The target was a glutaredoxin from Pseudomonadota.

Target sequence: MEDLKQQMQDLVTLNPVVLFMKGTKSFPTCGFSGRAAQILKACGVNFVDVNVLADPEIVPVLRDFANWPTIPVLYINGEFIGGADIMTEMYQNGELQQKLAGLTRAVA

Starting nanobody, numbered sequentially along the chain like the target: EVQLVESGGGLVQAGGSLGLSCSASGLASRFYTNGWYRQAPGKQREFVARIERDGSTNYADTVKGRFTISRDNAKNTVYLQMNSLKPEDTAVYYCSSYLEGYAEYWGQGTLVTVSS

Co-folded model of the target and the binder:
């Protein structure tokens, strides 16, 4: 548990956009996860997808790590953002696009 | 700080076997595509083997059936078992951890010499 929690911290620190989801970005297995992935694709950002179903330990540890009860969970630059409903709201009002600005082109 | 450290290289006779390890720190190999590449003197670096996040594997035709890539998530280590070694397998072997469109990390390399 503590090792996996540290691994999640390292992942969100090393990768600007991380989406913990059910399934993968190409094959979501849950409607909420599918919507979250579609929103990020519509924003034109590359992101790391973590299939929480790949290991039964992931969901319990993620709930504790993120202090959030549901899947999906989005992180941007190591900051917890929210799940599918929060992402939808932020996409509709432009806030998500602002937080993602520059990340897809951060080749610098 | 991310570090990938290869070990297990050395001198081995043709037909022999050698196991390489890639120990990772600062990242969890389970969340990345992990690969082995090699570069012989005077040649371009070439793909050897890859293991995906879901555990599926892929091999270069020149090593298929002789080499096996595996990953131990608990030890945060990726392995390359090399059997039936040939002199043309002589190269510096590099491990990598990669996510499409994002980070690509490399180890320092470990030399494998296969004598005839």
């Amino acid at each position: 548990m503590e090792d996996l929690k540290q691994q999640m911290q390292d992942l969100v620190t090393l990768n600007p956009v991380v989406l913990f989801m059910k399934g993968t970005k190409s094959f979501p297995t849950c409607g909420f996860s599918g919507r979250a992935a579609q929103i990020l694709k519509a924003c034109g950002v590359n992101f790391v997808d973590v299939n929480v179903l790949a290991d039964p330990e992931i969901v319990p540890v993620l709930r504790d790590f993120a202090n959030w009860p549901t899947i999906p969970v989005l992180y941007i630059n190591g900051e917890f953002i929210g799940g599918a409903d929060i992402m939808t709201e932020m996409y509709q009002n432009g806030e998500l696009q602002q937080k993602l600005a520059g990340l897809t082109r951060a080749v610098a | 700080e991310v570090q990938l450290v290869e070990s297990g290289g050395g001198l081995v006779q043709a037909g022999g076997s050698l196991g390489l390890s890639c120990s990772a720190s600062g990242l969890a190999s389970r969340f990345y595509t992990n690969g082995w590449y090699r570069q012989a003197p005077g040649k371009q670096r070439e793909f050897v083997a890859r293991i995906e996040r879901d555990g599926s594997t892929n091999y270069a035709d020149t090593v298929k059936g002789r080499f096996t890539i595996s990953r131990d998530n608990a030890k945060n280590t990726v392995y390359l078992q090399m059997n039936s070694l040939k002199p043309e397998d002589t190269a510096v072997y590099y491990c990598s951890s990669y996510l499409e469109g994002y980070a690509e990390y490399w180890g320092q390399g470990t030399l494998v010499t296969v004598s005839s």

All structures and changes in binding described here came from computational prediction, and none was measured experimentally.

## Round 1: Glu100Trp

Glu100Trp, in the nanobody's CDR3, was predicted to be severely damaging relative to the starting design. The glutamate had only grazed target Asn46, and with tryptophan there the binder could not be placed reliably. So slight a contact hardly explained the loss, though a bulky indole may have been difficult to accommodate. The starting design remained the current lead.

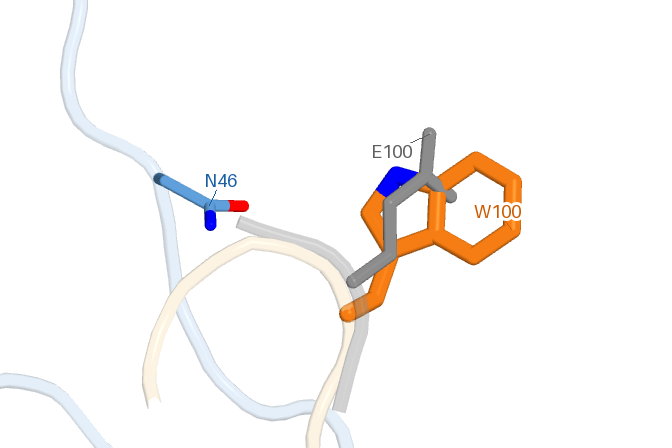
Glu100Trp overlaid on the earlier pose near target Asn46, with the old side chain gray, the new one orange and target residues blue. The close-ups each come from a single predicted structure, whose polar contacts are dashed; the text follows the consensus of the predictions, so the two can differ.

## Round 2: Arg30Lys and Tyr105Leu

Together, Arg30Lys in CDR1 and Tyr105Leu in CDR3 were predicted to be highly damaging. Binder Arg30 had lain against target Leu4 and formed a salt bridge with target Asp55, while Tyr105 just brushed target Leu14. The variant had no dependable binding mode. Lysine keeps the charge but lacks arginine's reach and flat guanidinium group, which may have mattered, although the tyrosine's loss could also have contributed. Neither mutation was kept.

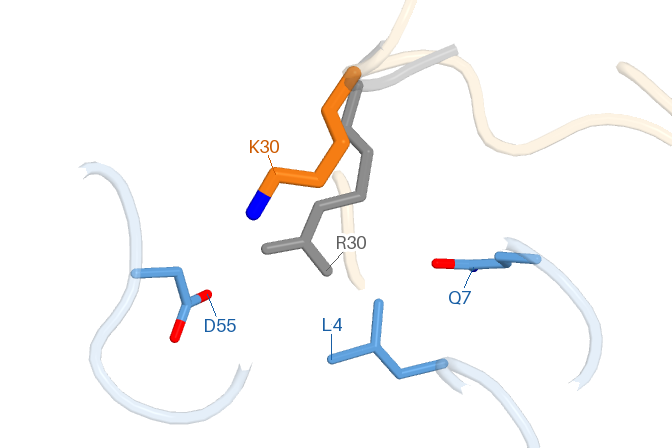
Arg30Lys superimposed on the earlier pose, with target Leu4, Gln7 and Asp55.

## Round 3: Ala28Leu

The prediction for Ala28Leu in CDR1 was strongly damaging. The alanine's methyl group had rested on Gln7 in a target helix, and the leucine variant found no convincing position on the target. The likeliest reading was that the loop ran too close to the helix to admit a larger, branched side chain. Alanine stayed.

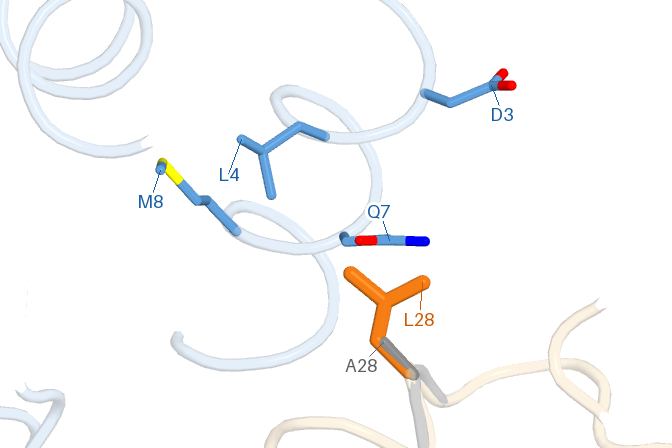
Ala28Leu overlaid on the earlier pose beside target Asp3, Leu4, Gln7 and Met8.

## Round 4: Gly26Arg, Asn58Lys and Tyr102Ser

Combining Gly26Arg in CDR1, Asn58Lys in CDR2 and Tyr102Ser in CDR3 was predicted to be advantageous. Binder Tyr102 had packed against target Asn15, Pro16, Asn46 and Val48 and hydrogen bonded to the Asn46 backbone, whereas serine merely skimmed Asn15 and Val48. Arg26, like the glycine before it, barely reached target Asp10 and Leu14, and position 58 made no consistent contact either way.

The visible gain was at binder Glu100, which now lay against target Lys25, with both a salt bridge and a backbone hydrogen bond to it. Removing the tyrosine ring may have let CDR3 settle toward that lysine, but no single mutation could be credited. The triple mutant became the current lead.

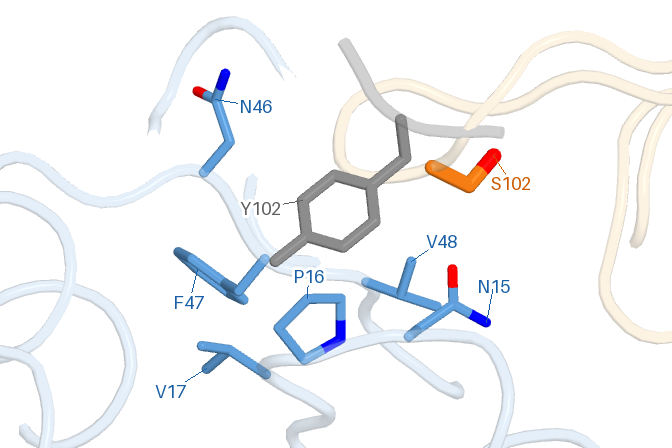
Tyr102Ser with target Asn15, Pro16, Asn46 and Val48 among the surrounding residues.

## Round 5: Phe31Tyr and Tyr32Phe

Exchanging the CDR1 aromatics through Phe31Tyr and Tyr32Phe was predicted to be very damaging. Binder Phe31 had nestled among target Gln7, Leu11 and Val50, and Tyr32 had covered Leu11 while hydrogen bonding to target Asn15. No credible complex emerged after the exchange. It added a hydroxyl in largely nonpolar surroundings and removed one that had a polar partner, and either could have been costly. The current lead was unchanged.

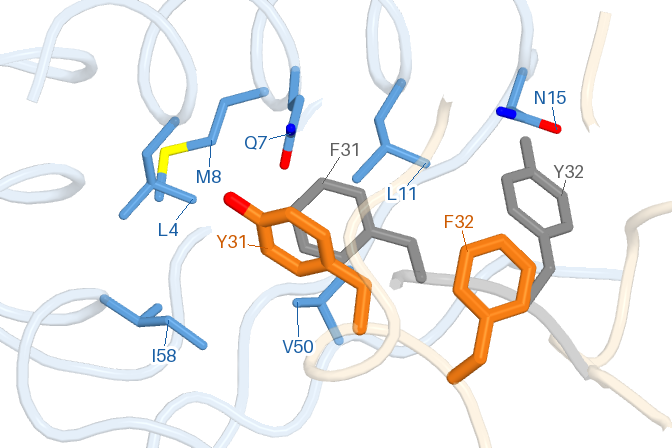
Phe31Tyr and Tyr32Phe, with target residues including Gln7, Leu11, Asn15 and Val50.

## Round 6: Glu100Tyr

On its own, Glu100Tyr was predicted to be severely damaging. The glutamate's salt bridge, backbone hydrogen bond and packing with target Lys25 all disappeared, and the tyrosine only grazed target Asn46, Phe47 and Val48. Binder Arg26 gained packing on target Asp10 and Leu14, and binder Phe31 on target Leu4, without making up the difference. A neutral ring was apparently a poor substitute for a carboxylate facing a lysine, and Glu100 was retained.

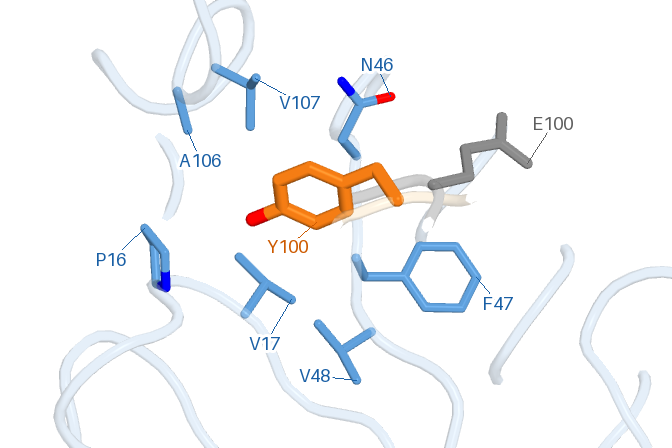
Glu100Tyr near target Asn46, Phe47 and Val48.

## Round 7: Tyr32Asp, Glu100Arg and Ser102Thr

Tyr32Asp, Glu100Arg and Ser102Thr made a combination predicted to be heavily damaging. The binder's position became uncertain, so the explanation had to come from the old contacts. Aspartate put a charge where a ring had covered target Leu11, and arginine reversed the charge that had paired with target Lys25. Both seemed more disruptive than adding a methyl at lightly engaged position 102, but the effects were not separated. All were discarded.

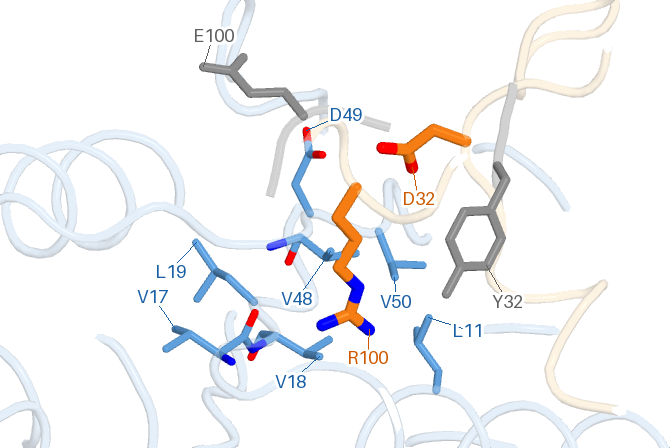
Glu100Arg and Tyr32Asp superimposed on the earlier pose, with target residues including Leu11, Val48, Asp49 and Val50.

## Round 8: Tyr32Val, Arg53Leu and Gly101Glu

A strongly damaging effect was predicted for Tyr32Val, Arg53Leu and Gly101Glu together. In CDR2, Arg53 had held Asp49 on a target strand through a salt bridge and a hydrogen bond to its backbone, neither of which a leucine side chain can make. Binder Gly101 had lightly touched target Asn15, Lys25, Asn46, Phe47 and Val48, perhaps leaving little room for glutamate, and valine removed the ring and hydroxyl at position 32. The variant did not dock convincingly and was dropped.

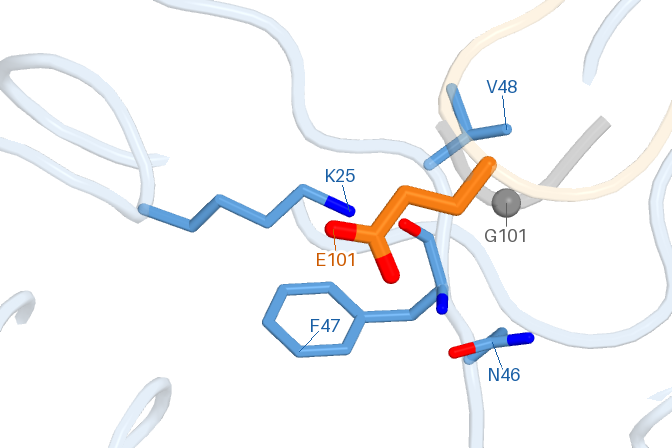
Gly101Glu overlaid on the earlier pose near target Lys25, Asn46, Phe47 and Val48.

## Round 9: Tyr32Arg and Arg53Gln

Pairing Tyr32Arg with Arg53Gln was predicted to be highly damaging. No reliable arrangement of the two proteins remained. Glutamine can donate hydrogen bonds but cannot form a salt bridge with target Asp49, and arginine at position 32 would bring a charge toward hydrophobic target Leu11. Either mismatch might have accounted for the result, and the current lead stood.

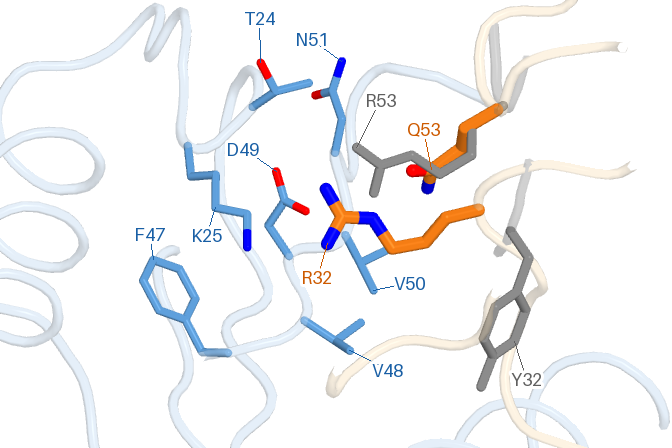
Tyr32Arg and Arg53Gln superimposed on the earlier pose, with target residues including Val48, Asp49 and Val50.

## Round 10: Glu100Asp, Ser102Arg and Tyr105Leu

The CDR3 mutations Glu100Asp, Ser102Arg and Tyr105Leu were jointly predicted to be very damaging. The binder shifted on the target, and Asp100 lost the hold on target Lys25, only brushing target Asn46. Arg102 and Leu105 kept none of their predecessors' light contacts. New packing of binder Arg26 on target Asp10 and binder Phe31 on target Leu4 did not compensate. Aspartate may have been too short to reach the lysine, though the other mutations could equally have displaced the loop. None was carried forward.

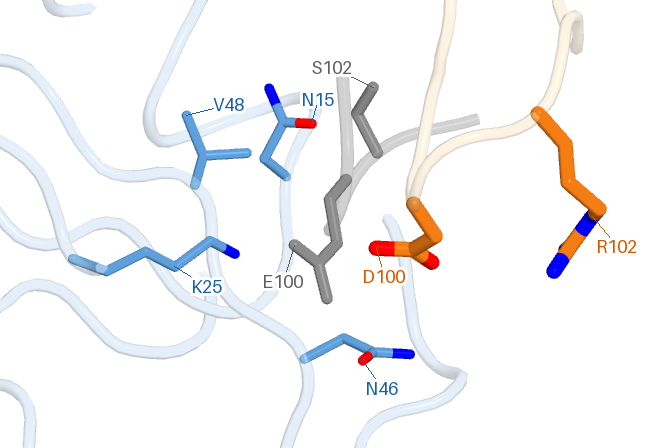
Glu100Asp and Ser102Arg with target Asn15, Lys25, Asn46 and Val48.

## Round 11: Tyr32Val

Tested alone, Tyr32Val was predicted to be severely damaging. The tyrosine's packing on target Leu11 and hydrogen bond to target Asn15 gave way to a model with no trustworthy interface. Valine is hydrophobic, but it is short and has no hydroxyl, so the position probably needed tyrosine's reach, its polar tip or both. This mutation could by itself have explained round 8, leaving the cost of the other two there unknown. Tyr32 stayed.

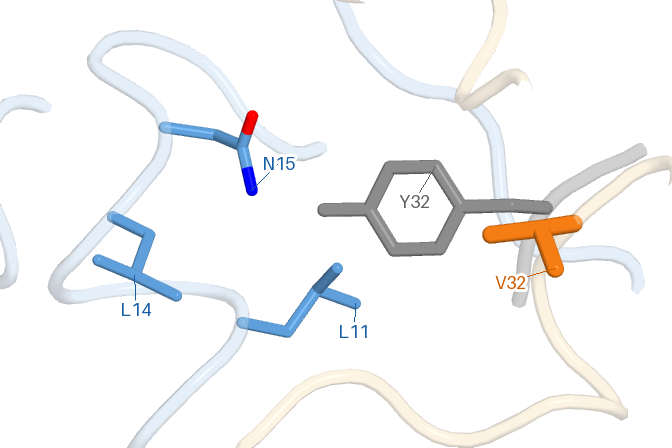
Tyr32Val beside target Leu11, Leu14 and Asn15.

## Round 12: Ala28Ser and Ser102Asp

Ala28Ser with Ser102Asp was predicted to be damaging. Binder Ser28 kept the packing on target Gln7 and added a hydrogen bond to it. Binder Arg30 also bonded to Gln7, and Arg26 packed against target Asp10 and Leu14. In CDR3, however, Asp102 only skimmed target Asn15, Asn46 and Val48, and Glu100 lost all its interactions with target Lys25. That loss seemed to outweigh the gains in CDR1, possibly because a nearby carboxylate unsettled the loop. The pair was not kept.

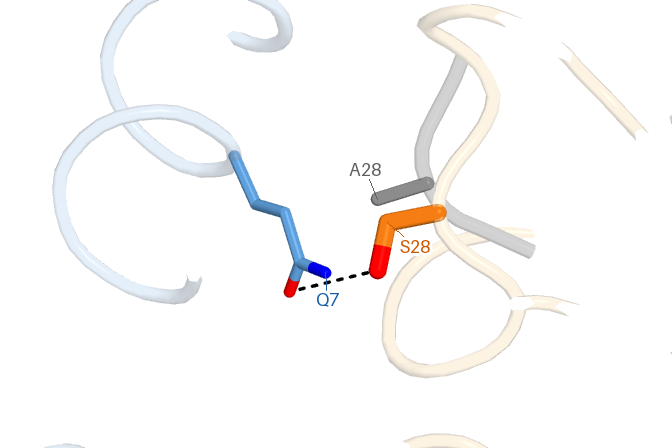
Ala28Ser next to target Gln7.

## Round 13: Arg26Gly, Ser102Asp and Ala103Leu

For Arg26Gly, Ser102Asp and Ala103Leu, the combined prediction was heavily damaging. The binder no longer adopted a well-defined position, although Arg26 and Ser102 had made only glancing contacts and Ala103 no consistent ones. Those contacts explained little. Asp102 had now appeared in two weaker designs, which made it a suspect, though it had not been isolated. The current lead held.

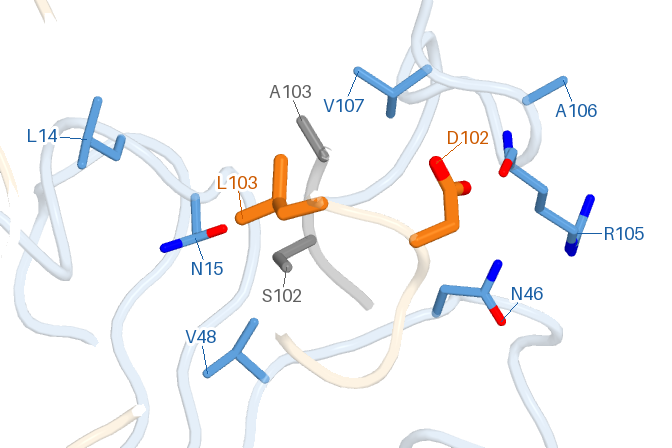
Ser102Asp and Ala103Leu overlaid on the earlier pose, with target residues including Leu14, Asn15, Asn46 and Val48.

## Round 14: Phe31Gln

The single mutation Phe31Gln was predicted to be strongly damaging. The phenyl ring had bridged Gln7 and Leu11 on the target helix and Val50 on the target strand, and without it no convincing complex formed. A flexible, polar amide presumably could not fill that mostly hydrophobic site, so phenylalanine was retained.

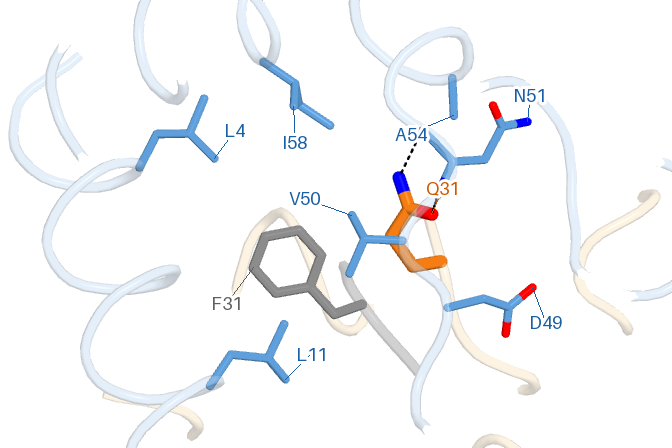
Phe31Gln among target residues including Leu4, Leu11, Val50 and Ile58.

## Round 15: Leu27Ser

Leu27Ser in CDR1 was predicted to be highly damaging. The leucine had scarcely touched target Leu14, yet the serine variant could not be positioned with any certainty. Direct contact did not account for this. The leucine may instead have supported the loop that presents Phe31 and Tyr32. The mutation was dropped.

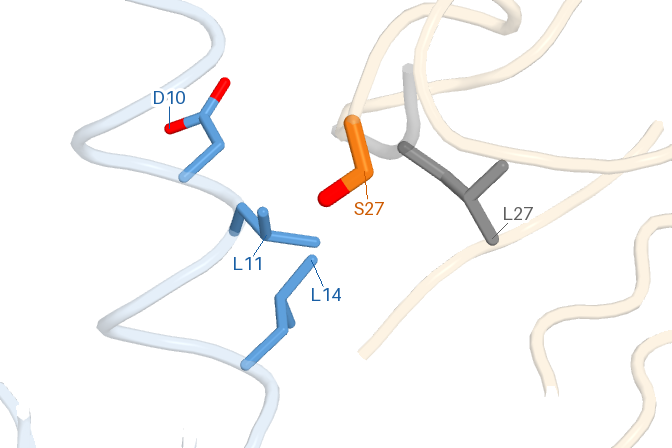
Leu27Ser near target Asp10, Leu11 and Leu14.

## Round 16: Ser29Leu

Ser29Leu in CDR1 was predicted to be advantageous. Neither serine nor leucine made a persistent contact with the target, so the interface offered no direct explanation. An effect on the loop's conformation was one possibility. This variant became the current lead.

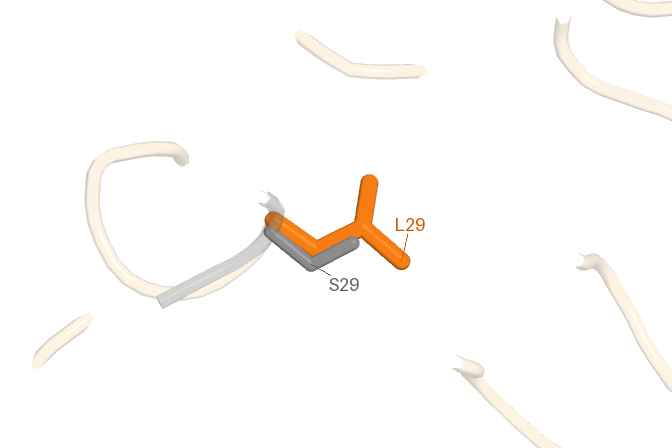
Ser29Leu, with no target residue close enough to be drawn.

## Round 17: Thr33Ile and Tyr98Ser

An advantageous effect was predicted for Thr33Ile in CDR1 together with Tyr98Ser in CDR3. Neither position engaged the target consistently before or after. Each lay next to a contacting binder residue, Tyr32 and Leu99 respectively, so they may have adjusted how the loops were held, though their contributions could not be separated. Both entered the current lead.

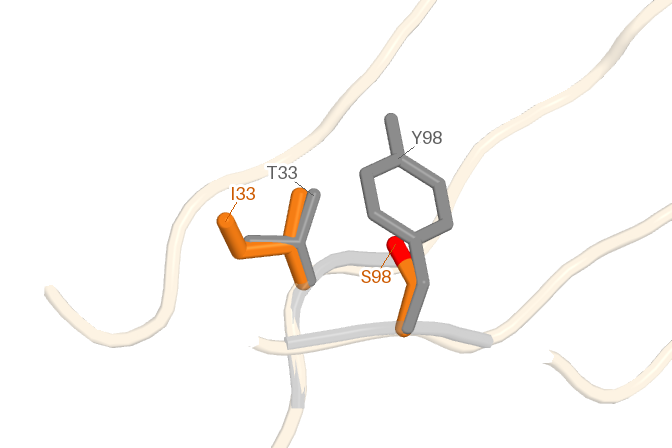
Thr33Ile and Tyr98Ser, with no target residue near enough to show.

## Round 18: Phe31Met, Arg53Gly and Gly101Arg

Phe31Met, Arg53Gly and Gly101Arg were together predicted to be severely damaging. The variant had no reliable binding mode. Methionine kept hydrophobicity but gave up the ring that had fitted against target Gln7, Leu11 and Val50. Glycine removed the side chain that had held target Asp49, and arginine added bulk where the binder passed close to target Asn15, Asn46, Phe47 and Val48. Any of these could have contributed, and none was kept.

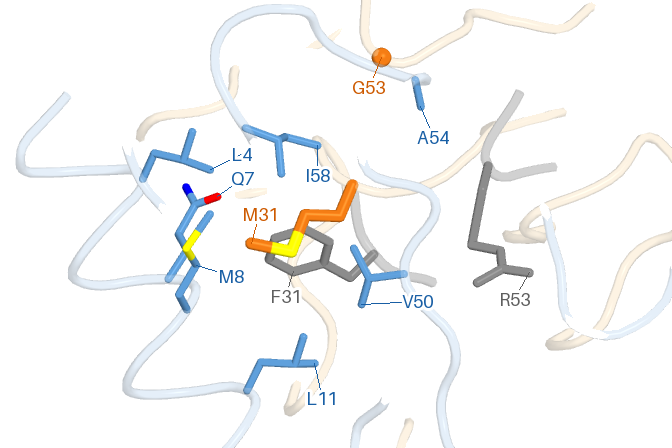
Phe31Met and Arg53Gly, with target residues including Gln7, Leu11 and Val50.

## The resulting design

The best design overall was the one from round 17, carrying Gly26Arg, Ser29Leu, Thr33Ile, Asn58Lys, Tyr98Ser and Tyr102Ser. It was predicted to bind much better than the starting nanobody, with a confidently modelled interface.

Final sequence: EVQLVESGGGLVQAGGSLGLSCSASRLALRFYINGWYRQAPGKQREFVARIERDGSTKYADTVKGRFTISRDNAKNTVYLQMNSLKPEDTAVYYCSSSLEGSAEYWGQGTLVTVSS

Relative to the start, it had gained salt bridges from binder Arg26 to target Asp10 and from binder Glu100 to target Lys25, a backbone hydrogen bond within the latter pair, and a hydrogen bond from binder Arg30 to target Gln7.

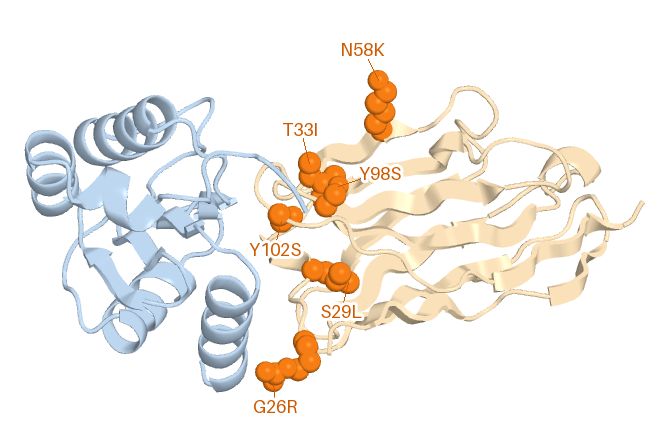
The final complex, with the target pale blue, the binder pale orange and side chains that differ from the start as orange spheres.

## What the target wants from a binder

The predictions favored an aromatic core in CDR1: phenylalanine at position 31 against target Gln7, Leu11 and Val50, and tyrosine at 32 to cover Leu11 and bond to target Asn15. Beside these, they favored a small alanine at 28 against Gln7 and a leucine at 27. Binder Val2 and Leu99, neither of which was varied, added nonpolar packing on target Leu14 and Val48 respectively.

Around that core, the best model used long, complementary charged side chains. Binder arginines at 26, 30 and 53 faced target Asp10, Asp55 and Asp49, although none was tested alone, and glutamate at 100 faced target Lys25. Every variant that replaced that glutamate or lost its pairing fared worse.

The predictions argued against bulk at binder position 28, a ring at 100, and giving up the aromatics at 31 and 32 or the leucine at 27. Less directly, they favored keeping glycine at 101 and a small, neutral serine at 102. Once those features were in place, further predicted gains came from Leu29 and the pairing of Ile33 with Ser98, in loop positions that made no consistent contact with the target.